The target is a bacterial glutamyl-tRNA amidotransferase.

Target sequence: MLRNTLNAAMKESMKSGDKERLSAIRLILANVKQKDIDVRVTGNMEGISDTQILQVLQTMIKQRRDSIDLFDKGNRPDLIEKEQVEIAVIESFLPQQMTDAEIETAIRQAIQEMAAKTPQDMGRVMACLKDLYAGKMDFGKASLLVKQKLM

Starting minibinder sequence: RALSFKEFVELYKRLRAEALRIIEEMLAQNGPSEETQPALDYFAEFERFFSEFHADWLDRNFQ

Structure prediction before any mutation:
Amino acid sequence: MLRNTLNAAMKESMKSGDKERLSAIRLILANVKQKDIDVRVTGNMEGISDTQILQVLQTMIKQRRDSIDLFDKGNRPDLIEKEQVEIAVIESFLPQQMTDAEIETAIRQAIQEMAAKTPQDMGRVMACLKDLYAGKMDFGKASLLVKQKLM
Amino acid sequence: RALSFKEFVELYKRLRAEALRIIEEMLAQNGPSEETQPALDYFAEFERFFSEFHADWLDRNFQ
């Protein structure tokens, strides 16, 4: 479904003449296609799931935020603005973000359901969260909270 | 043996990470000076060029 949403949005951007939006969506679809090719070696010829597409979007945003941090240190607001425009387009395809309270509840529930007790269980907990909440929470921050709870 | 395109993409990721680290160090030592501005321009151009090259290559070579 998300793949169809992205393709439809590309067509709409072409019709409206929104070149910045079109460019960002084209980059999204290229990254999705790269992952579709990558998974063929596992026998998956159908392509990546909506969950995996959401993870692609999050990775693209993180890369642009890293560039923004660099450009901020370099006092380059012109370069920051360009990155922020792309982030805004990418974010428009993400679901509504979870609040801190919702993230805390989800982590607690995942730990309980996985019967997680030690840091050795962290991989199982994080895999569960990424499967259920792709695109809805910052998994870098979530992993720190999970680690704190399992220590 | 020649690099596959996938290996080339992975090489790009390593080069980007190293460039980011080097430019951060230059900024830490010299601040946002005239000497650091071309490096920031090259980094931004490098990212843009690779992203468009990657998308174009996939469009031409995979359906």

All structures and changes in binding described here are computational predictions, and none has been measured.

The first candidate carries F43N and scores level with the starting design. Binder Phe43, in helix 2, rests against target Leu70 and Phe71, whereas the smaller, polar asparagine finds no lasting partner. Binder Arg16 also loses its hydrogen bonds to target Ser67 and the Gln63 backbone, and binder Ile23 leaves Leu70. A backbone hydrogen bond forms between binder Gln37 and target Arg76, but the contacts do not explain why the losses cost so little. The starting design remains the running best.

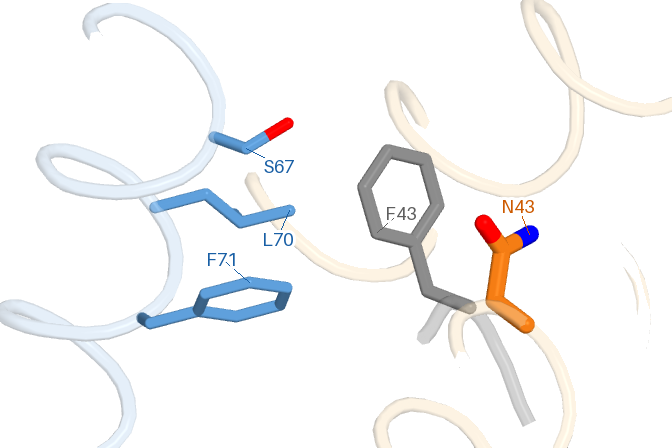
F43N is shown with the old side chain in gray, the new one in orange, and target Ser67, Leu70 and Phe71 in blue. Only one of the repeated predictions is pictured each time, with dashes for its possible hydrogen bonds; a bond that most other predictions lack is treated as absent in the text.

Combining F43L, D56Y and D59W leaves computed binding about the same. Leucine at binder position 43 only grazes target Leu70. Further along helix 2, Asp56 and Asp59 each form a salt bridge with target Arg26, and their aromatic replacements make no stable contact. Neither the Phe43 ring nor these charge pairs appear indispensable in this setting. The substitutions are not kept.

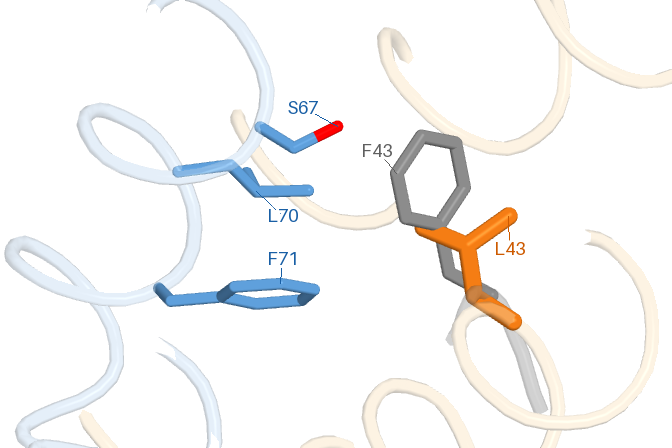
F43L is shown beside target Ser67, Leu70 and Phe71.

With H54F, computed binding goes down. Binder His54, in helix 2, lies against target Gln34 and hydrogen-bonds to it. Phenylalanine cannot make that bond and settles on target Leu27 and Ala30 as the binder shifts. Binder Phe5 and Val9 gain contacts, but the salt bridge from binder Glu24 to target Lys73 is lost, along with packing on target Asn75 and Arg76. The polar histidine ring probably helps hold the binder in register, and it stays.

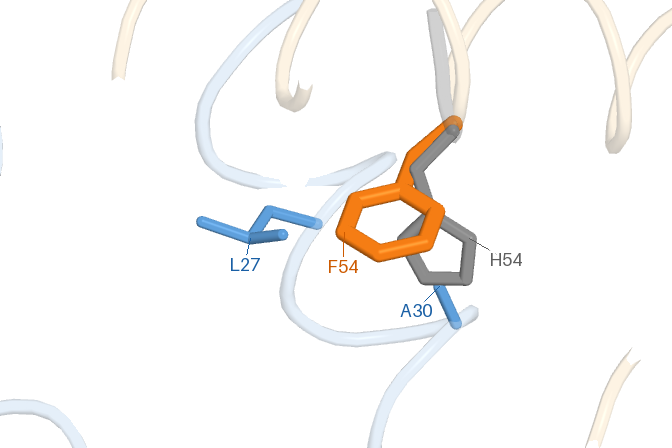
H54F is shown near target Leu27 and Ala30, with the old binder laid onto the new pose.

The candidate with L27A, E47K and A55V scores far below the running best and is discarded. Binder Leu27, in helix 1, covers target Lys73 and Gly74, which alanine fails to reach. In helix 2, Lys47 replaces an acid close to target Glu83 and forms a salt bridge with it, but gives up a hydrogen bond to target Ser67. Binder Val55 touches target Leu27 as well as Arg26. Elsewhere, binder Glu24 comes off target Leu70, and binder Arg48 parts from target Glu86. The lost packing and hydrogen bond may outweigh the new charge pair, although no single substitution can be blamed.

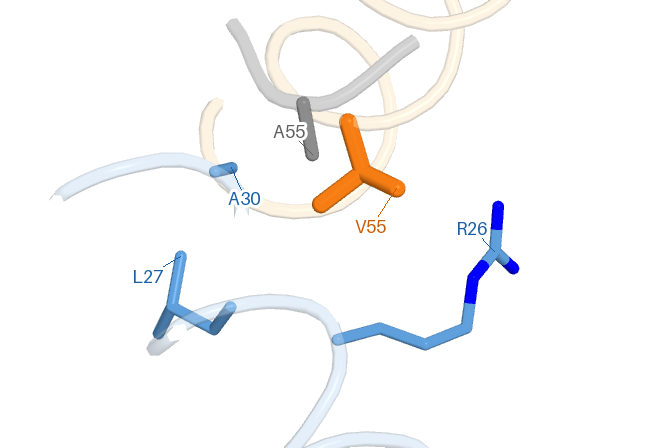
A55V is shown with target Arg26, Leu27 and Ala30.

R48N is predicted to be harmless, with no gain. The salt bridge from binder Arg48, in helix 2, to target Glu86 gives way to a hydrogen bond from asparagine to target Lys82. One polar contact plausibly compensates for the other, and the running best is unchanged.

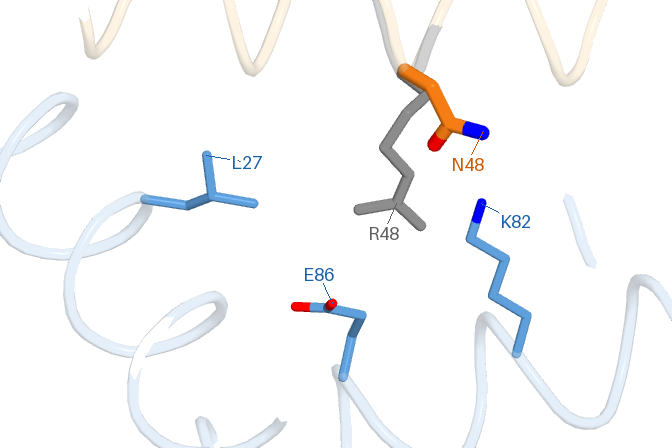
R48N is shown with target Leu27, Lys82 and Glu86.

Computed binding holds steady with S51I. Serine and isoleucine at this helix 2 position both sit against target Leu27, so the added hydrophobic bulk finds no new partner. Binder Gln37 meanwhile exchanges its earlier contacts with target Arg76 for a backbone hydrogen bond. The substitution is not carried forward.

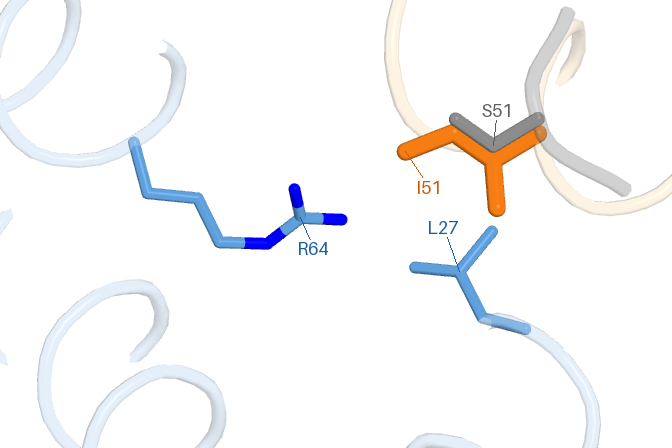
S51I is shown beside target Leu27 and Arg64.

Together, A55G, L58S and F62L make little difference to computed binding. Binder Gly55 only brushes target Arg26, where alanine makes firmer contact. Binder Leu58 lies on target Ala30 and Lys33, while serine instead hydrogen-bonds to Arg26. In the binder's terminal loop, leucine loses the hold that Phe62 has on target Lys33 and Ile37. The binder moves, bringing its Phe5 onto target Ala30 and Lys33 and its Tyr12 onto target Leu27, which may offset the lost nonpolar contact. The running best stands.

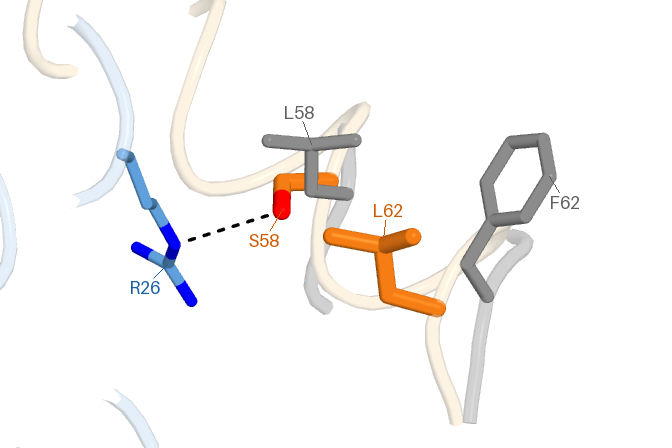
L58S and F62L are shown with target Arg26, the old binder being laid onto the new pose.

With D59E, computed binding goes up. Both acids, near the end of binder helix 2, form a salt bridge with target Arg26, and the only other contact change is that binder Pro32 leaves target Asn75. Glutamate's extra methylene may let the charges meet with less strain, and glutamate generally suits a helix better than aspartate, but the contacts alone do not establish the cause. This candidate becomes the running best.

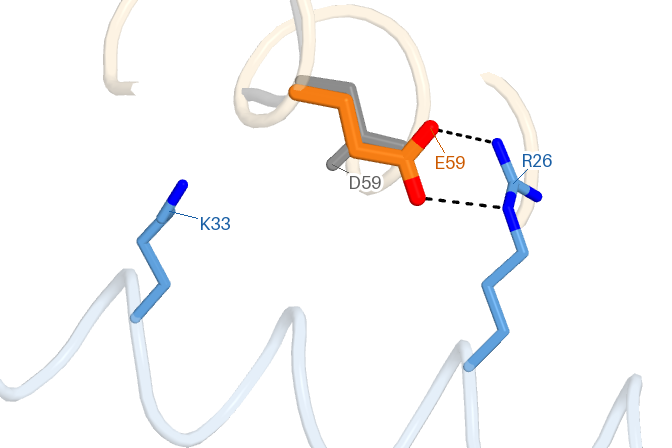
D59E is shown with target Arg26 and Lys33.

When S51N, A55V and L58I are added, the modelled interface improves. Binder Asn51 keeps serine's contact with target Leu27. Binder Ala55 only skims target Arg26, Leu27 and Ala30 in the running best, whereas valine sits firmly against Arg26 and Leu27. Binder Ile58 retains leucine's contacts with target Ala30 and Lys33, though not Gln34. The gain comes despite the loss of the salt bridge from binder Asp56 to target Arg26 and the backbone hydrogen bond between binder Phe62 and target Lys33.

Fuller packing by valine is a plausible contributor, but its effect is not isolated, and A55V also occurs in the poorly scoring combination with L27A and E47K. All three substitutions join D59E in the running best.

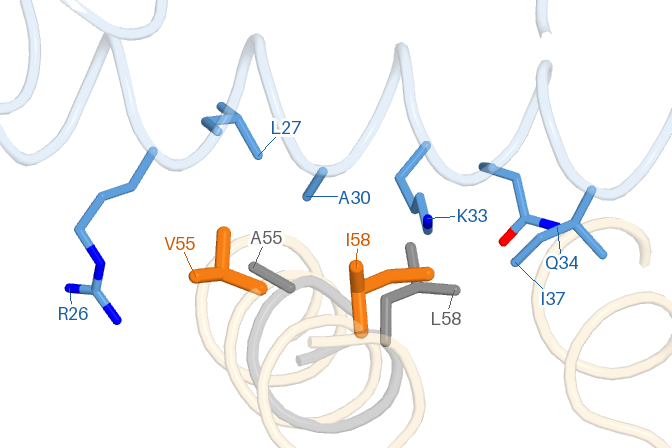
L58I and A55V are shown with target Arg26, Leu27, Ala30, Lys33, Gln34 and Ile37.

N30D scores about the same as this new running best. Neither asparagine nor aspartate at the end of binder helix 1 has a steady partner on the target, which probably explains why the added charge matters little. Asn30 is retained.

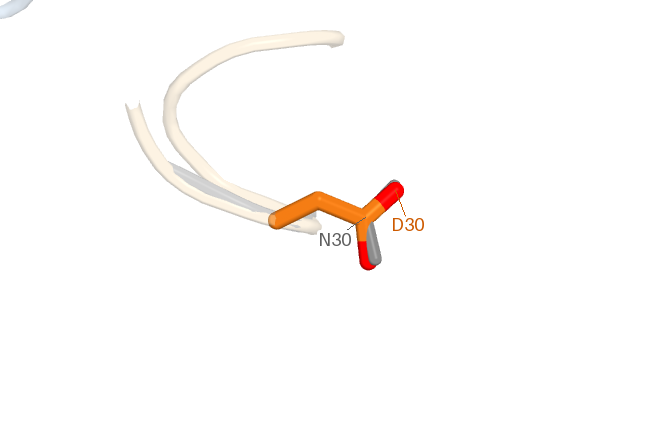
N30D is shown with no target residue close enough to be drawn.

The substitution F62Y is predicted to be neutral. Tyrosine in the binder's terminal loop lies against target Lys33 and Ile37 just as phenylalanine does. The shared aromatic ring seems to supply the contact, with no new bond from the hydroxyl, and Phe62 stays.

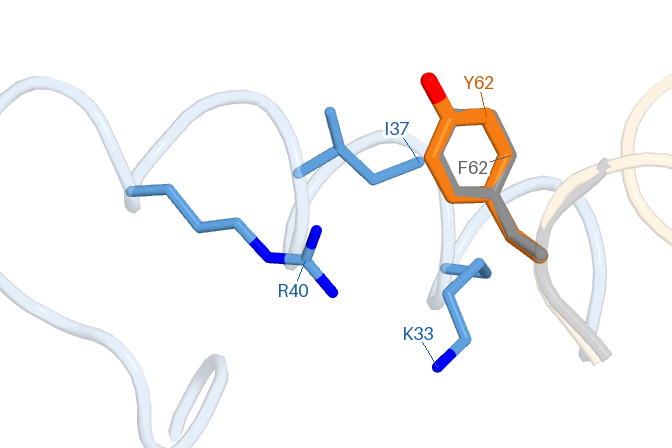
F62Y is shown beside target Lys33, Ile37 and Arg40.

The modelled interface neither improves nor deteriorates with F5I. Early in binder helix 1, both side chains make only glancing contact with target Gln34, suggesting a peripheral position in this pose. Binder Val55 picks up a contact with target Ala30 without evident benefit, and the candidate is set aside.

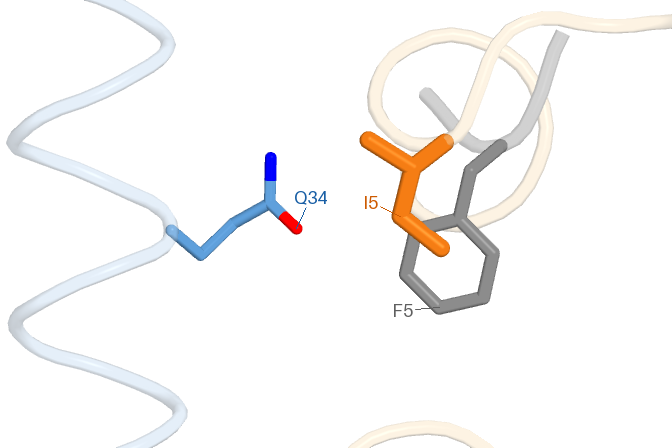
F5I is shown near target Gln34.

A candidate combining L27I, E47Q and F62Y scores on a par with the running best. Binder Ile27 still reaches target Lys73 but no longer Gly74. Binder Gln47 keeps the hydrogen bond to target Ser67 and adds one to target Glu83, removing the close approach of two acids. Binder Tyr62 again preserves the aromatic packing. A small gain at position 47 could be masking a small loss at position 27, or each change could be neutral. None is adopted.

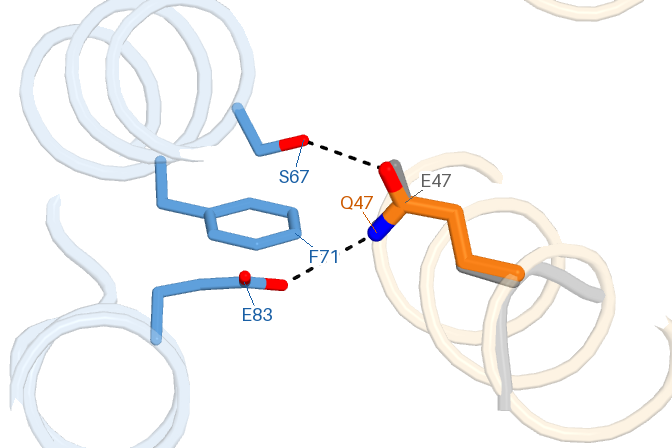
E47Q, from the combined candidate, is shown with target Ser67, Phe71 and Glu83.

E47Q alone also leaves computed binding essentially unchanged. The amide again hydrogen-bonds to target Ser67 and Glu83, so relieving the apparent repulsion seems to be worth little, and a hidden gain in the preceding combination looks unlikely. Glutamate and glutamine share the Ser67 bond that lysine lacks, which hints that this bond matters more than charge. Binder Glu47 is retained.

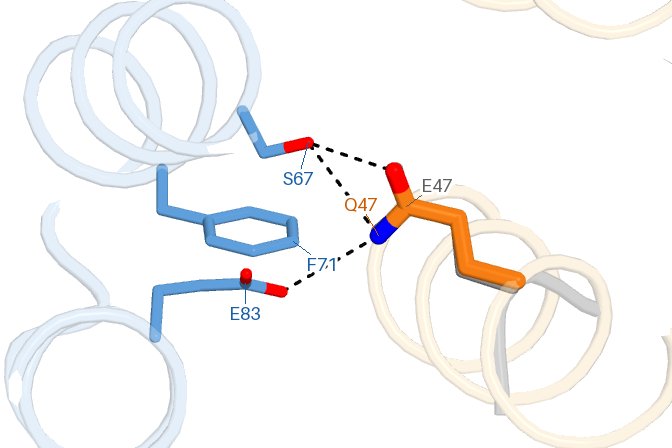
E47Q alone is shown with target Ser67, Phe71 and Glu83.

Jointly, L20I, P32L and E47Q are predicted to be harmless but no help. In binder helix 1, Leu20 touches target Asp66, while isoleucine contacts target Leu70 instead. In the loop between the binder's helices, Leu32 extends proline's contact with target Gly74 to Asn75. Binder Gln47 makes the same hydrogen bonds as before. These seemingly favorable pairings may simply be equivalent to those they replace, and the running best is kept.

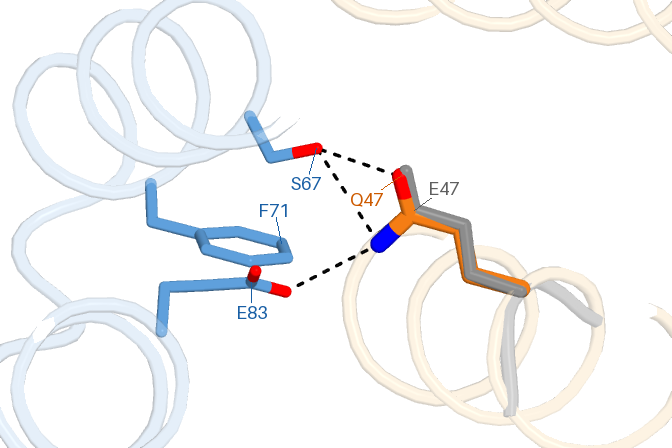
E47Q, here accompanying L20I and P32L, is shown with target Ser67, Phe71 and Glu83.

V9A has no appreciable effect on computed binding. Binder Val9, in helix 1, scarcely reaches target Gln34, and alanine makes no persistent contact, so there is probably little to lose by shortening it. The substitution is not kept.

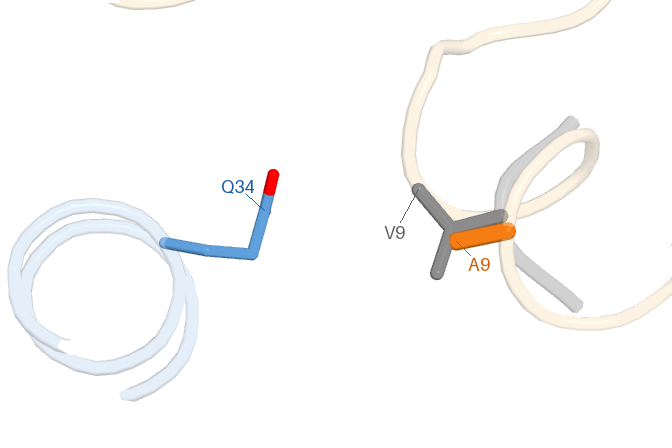
V9A is shown near target Gln34.

With K6H, L40T and F43S, the modelled interface deteriorates sharply. In the running best, Lys6 in binder helix 1 lies against target Asp38, while Leu40 and Phe43 in helix 2 cover target Leu70 and Phe71, with Leu40 also reaching Gly74. The candidate cannot be placed reliably on the target, so its new contacts are unknown. Because F43N alone is tolerated, losing that ring is unlikely to be the whole explanation. Making both positions small and polar may strip too much cover from the hydrophobic patch, though L40T or K6H could be harmful independently. The candidate is discarded.

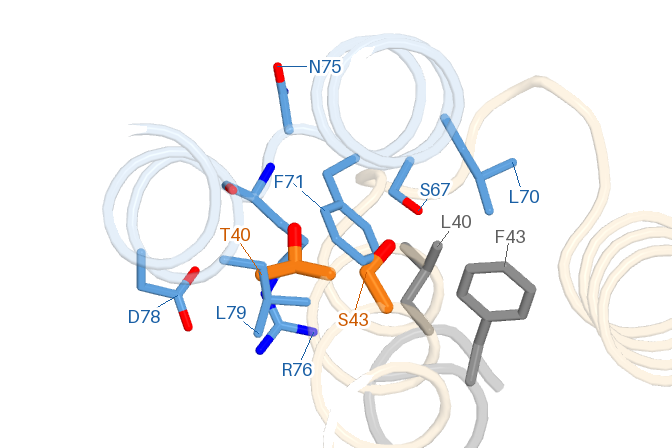
L40T and F43S are shown near target Ser67, Leu70, Phe71, Arg76 and Leu79, with the variant laid onto the earlier design's pose.

The best design overall carries S51N, A55V, L58I and D59E. It scores above the starting design, and its interface is predicted with confidence.

Final sequence: RALSFKEFVELYKRLRAEALRIIEEMLAQNGPSEETQPALDYFAEFERFFNEFHVDWIERNFQ

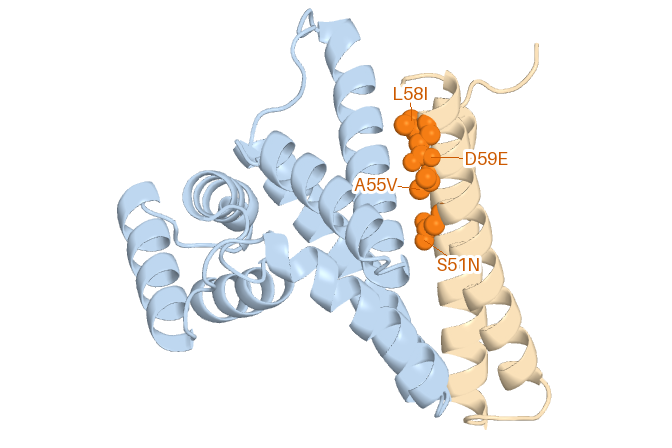
The final complex is shown with the target in pale blue, the binder in pale orange, and side chains that differ from the start as orange spheres.

The predictions favor a binder that covers two regions of this target. Around target Leu70, Phe71 and Gly74, they favor substantial nonpolar side chains, supplied by binder Ile23, Leu27, Leu40 and Phe43. Polar contacts border this patch: binder Arg16 and Glu47 hydrogen-bond to target Ser67, and binder Glu24 and Asp41 pair with target Lys73 and Arg76, respectively. Glutamine serves equally well at binder position 47.

Along the target helix from Arg26 to Ile37, where both predicted gains arise, the preferred binder has a hydrogen-bonding histidine at 54 facing target Gln34 and a glutamate at 59 facing target Arg26. Binder Asn51 and the branched, nonpolar Val55 and Ile58 are favored as a set, and either phenylalanine or tyrosine at 62 covers target Lys33 and Ile37.

The predictions argue against phenylalanine at binder position 54 and, more strongly, against the combinations that include alanine at 27 with lysine at 47, or small polar residues at both 40 and 43. The changes tried at binder positions 5, 9, 30 and 48 make little difference, and an added contact or a better charge match does not by itself ensure stronger computed binding.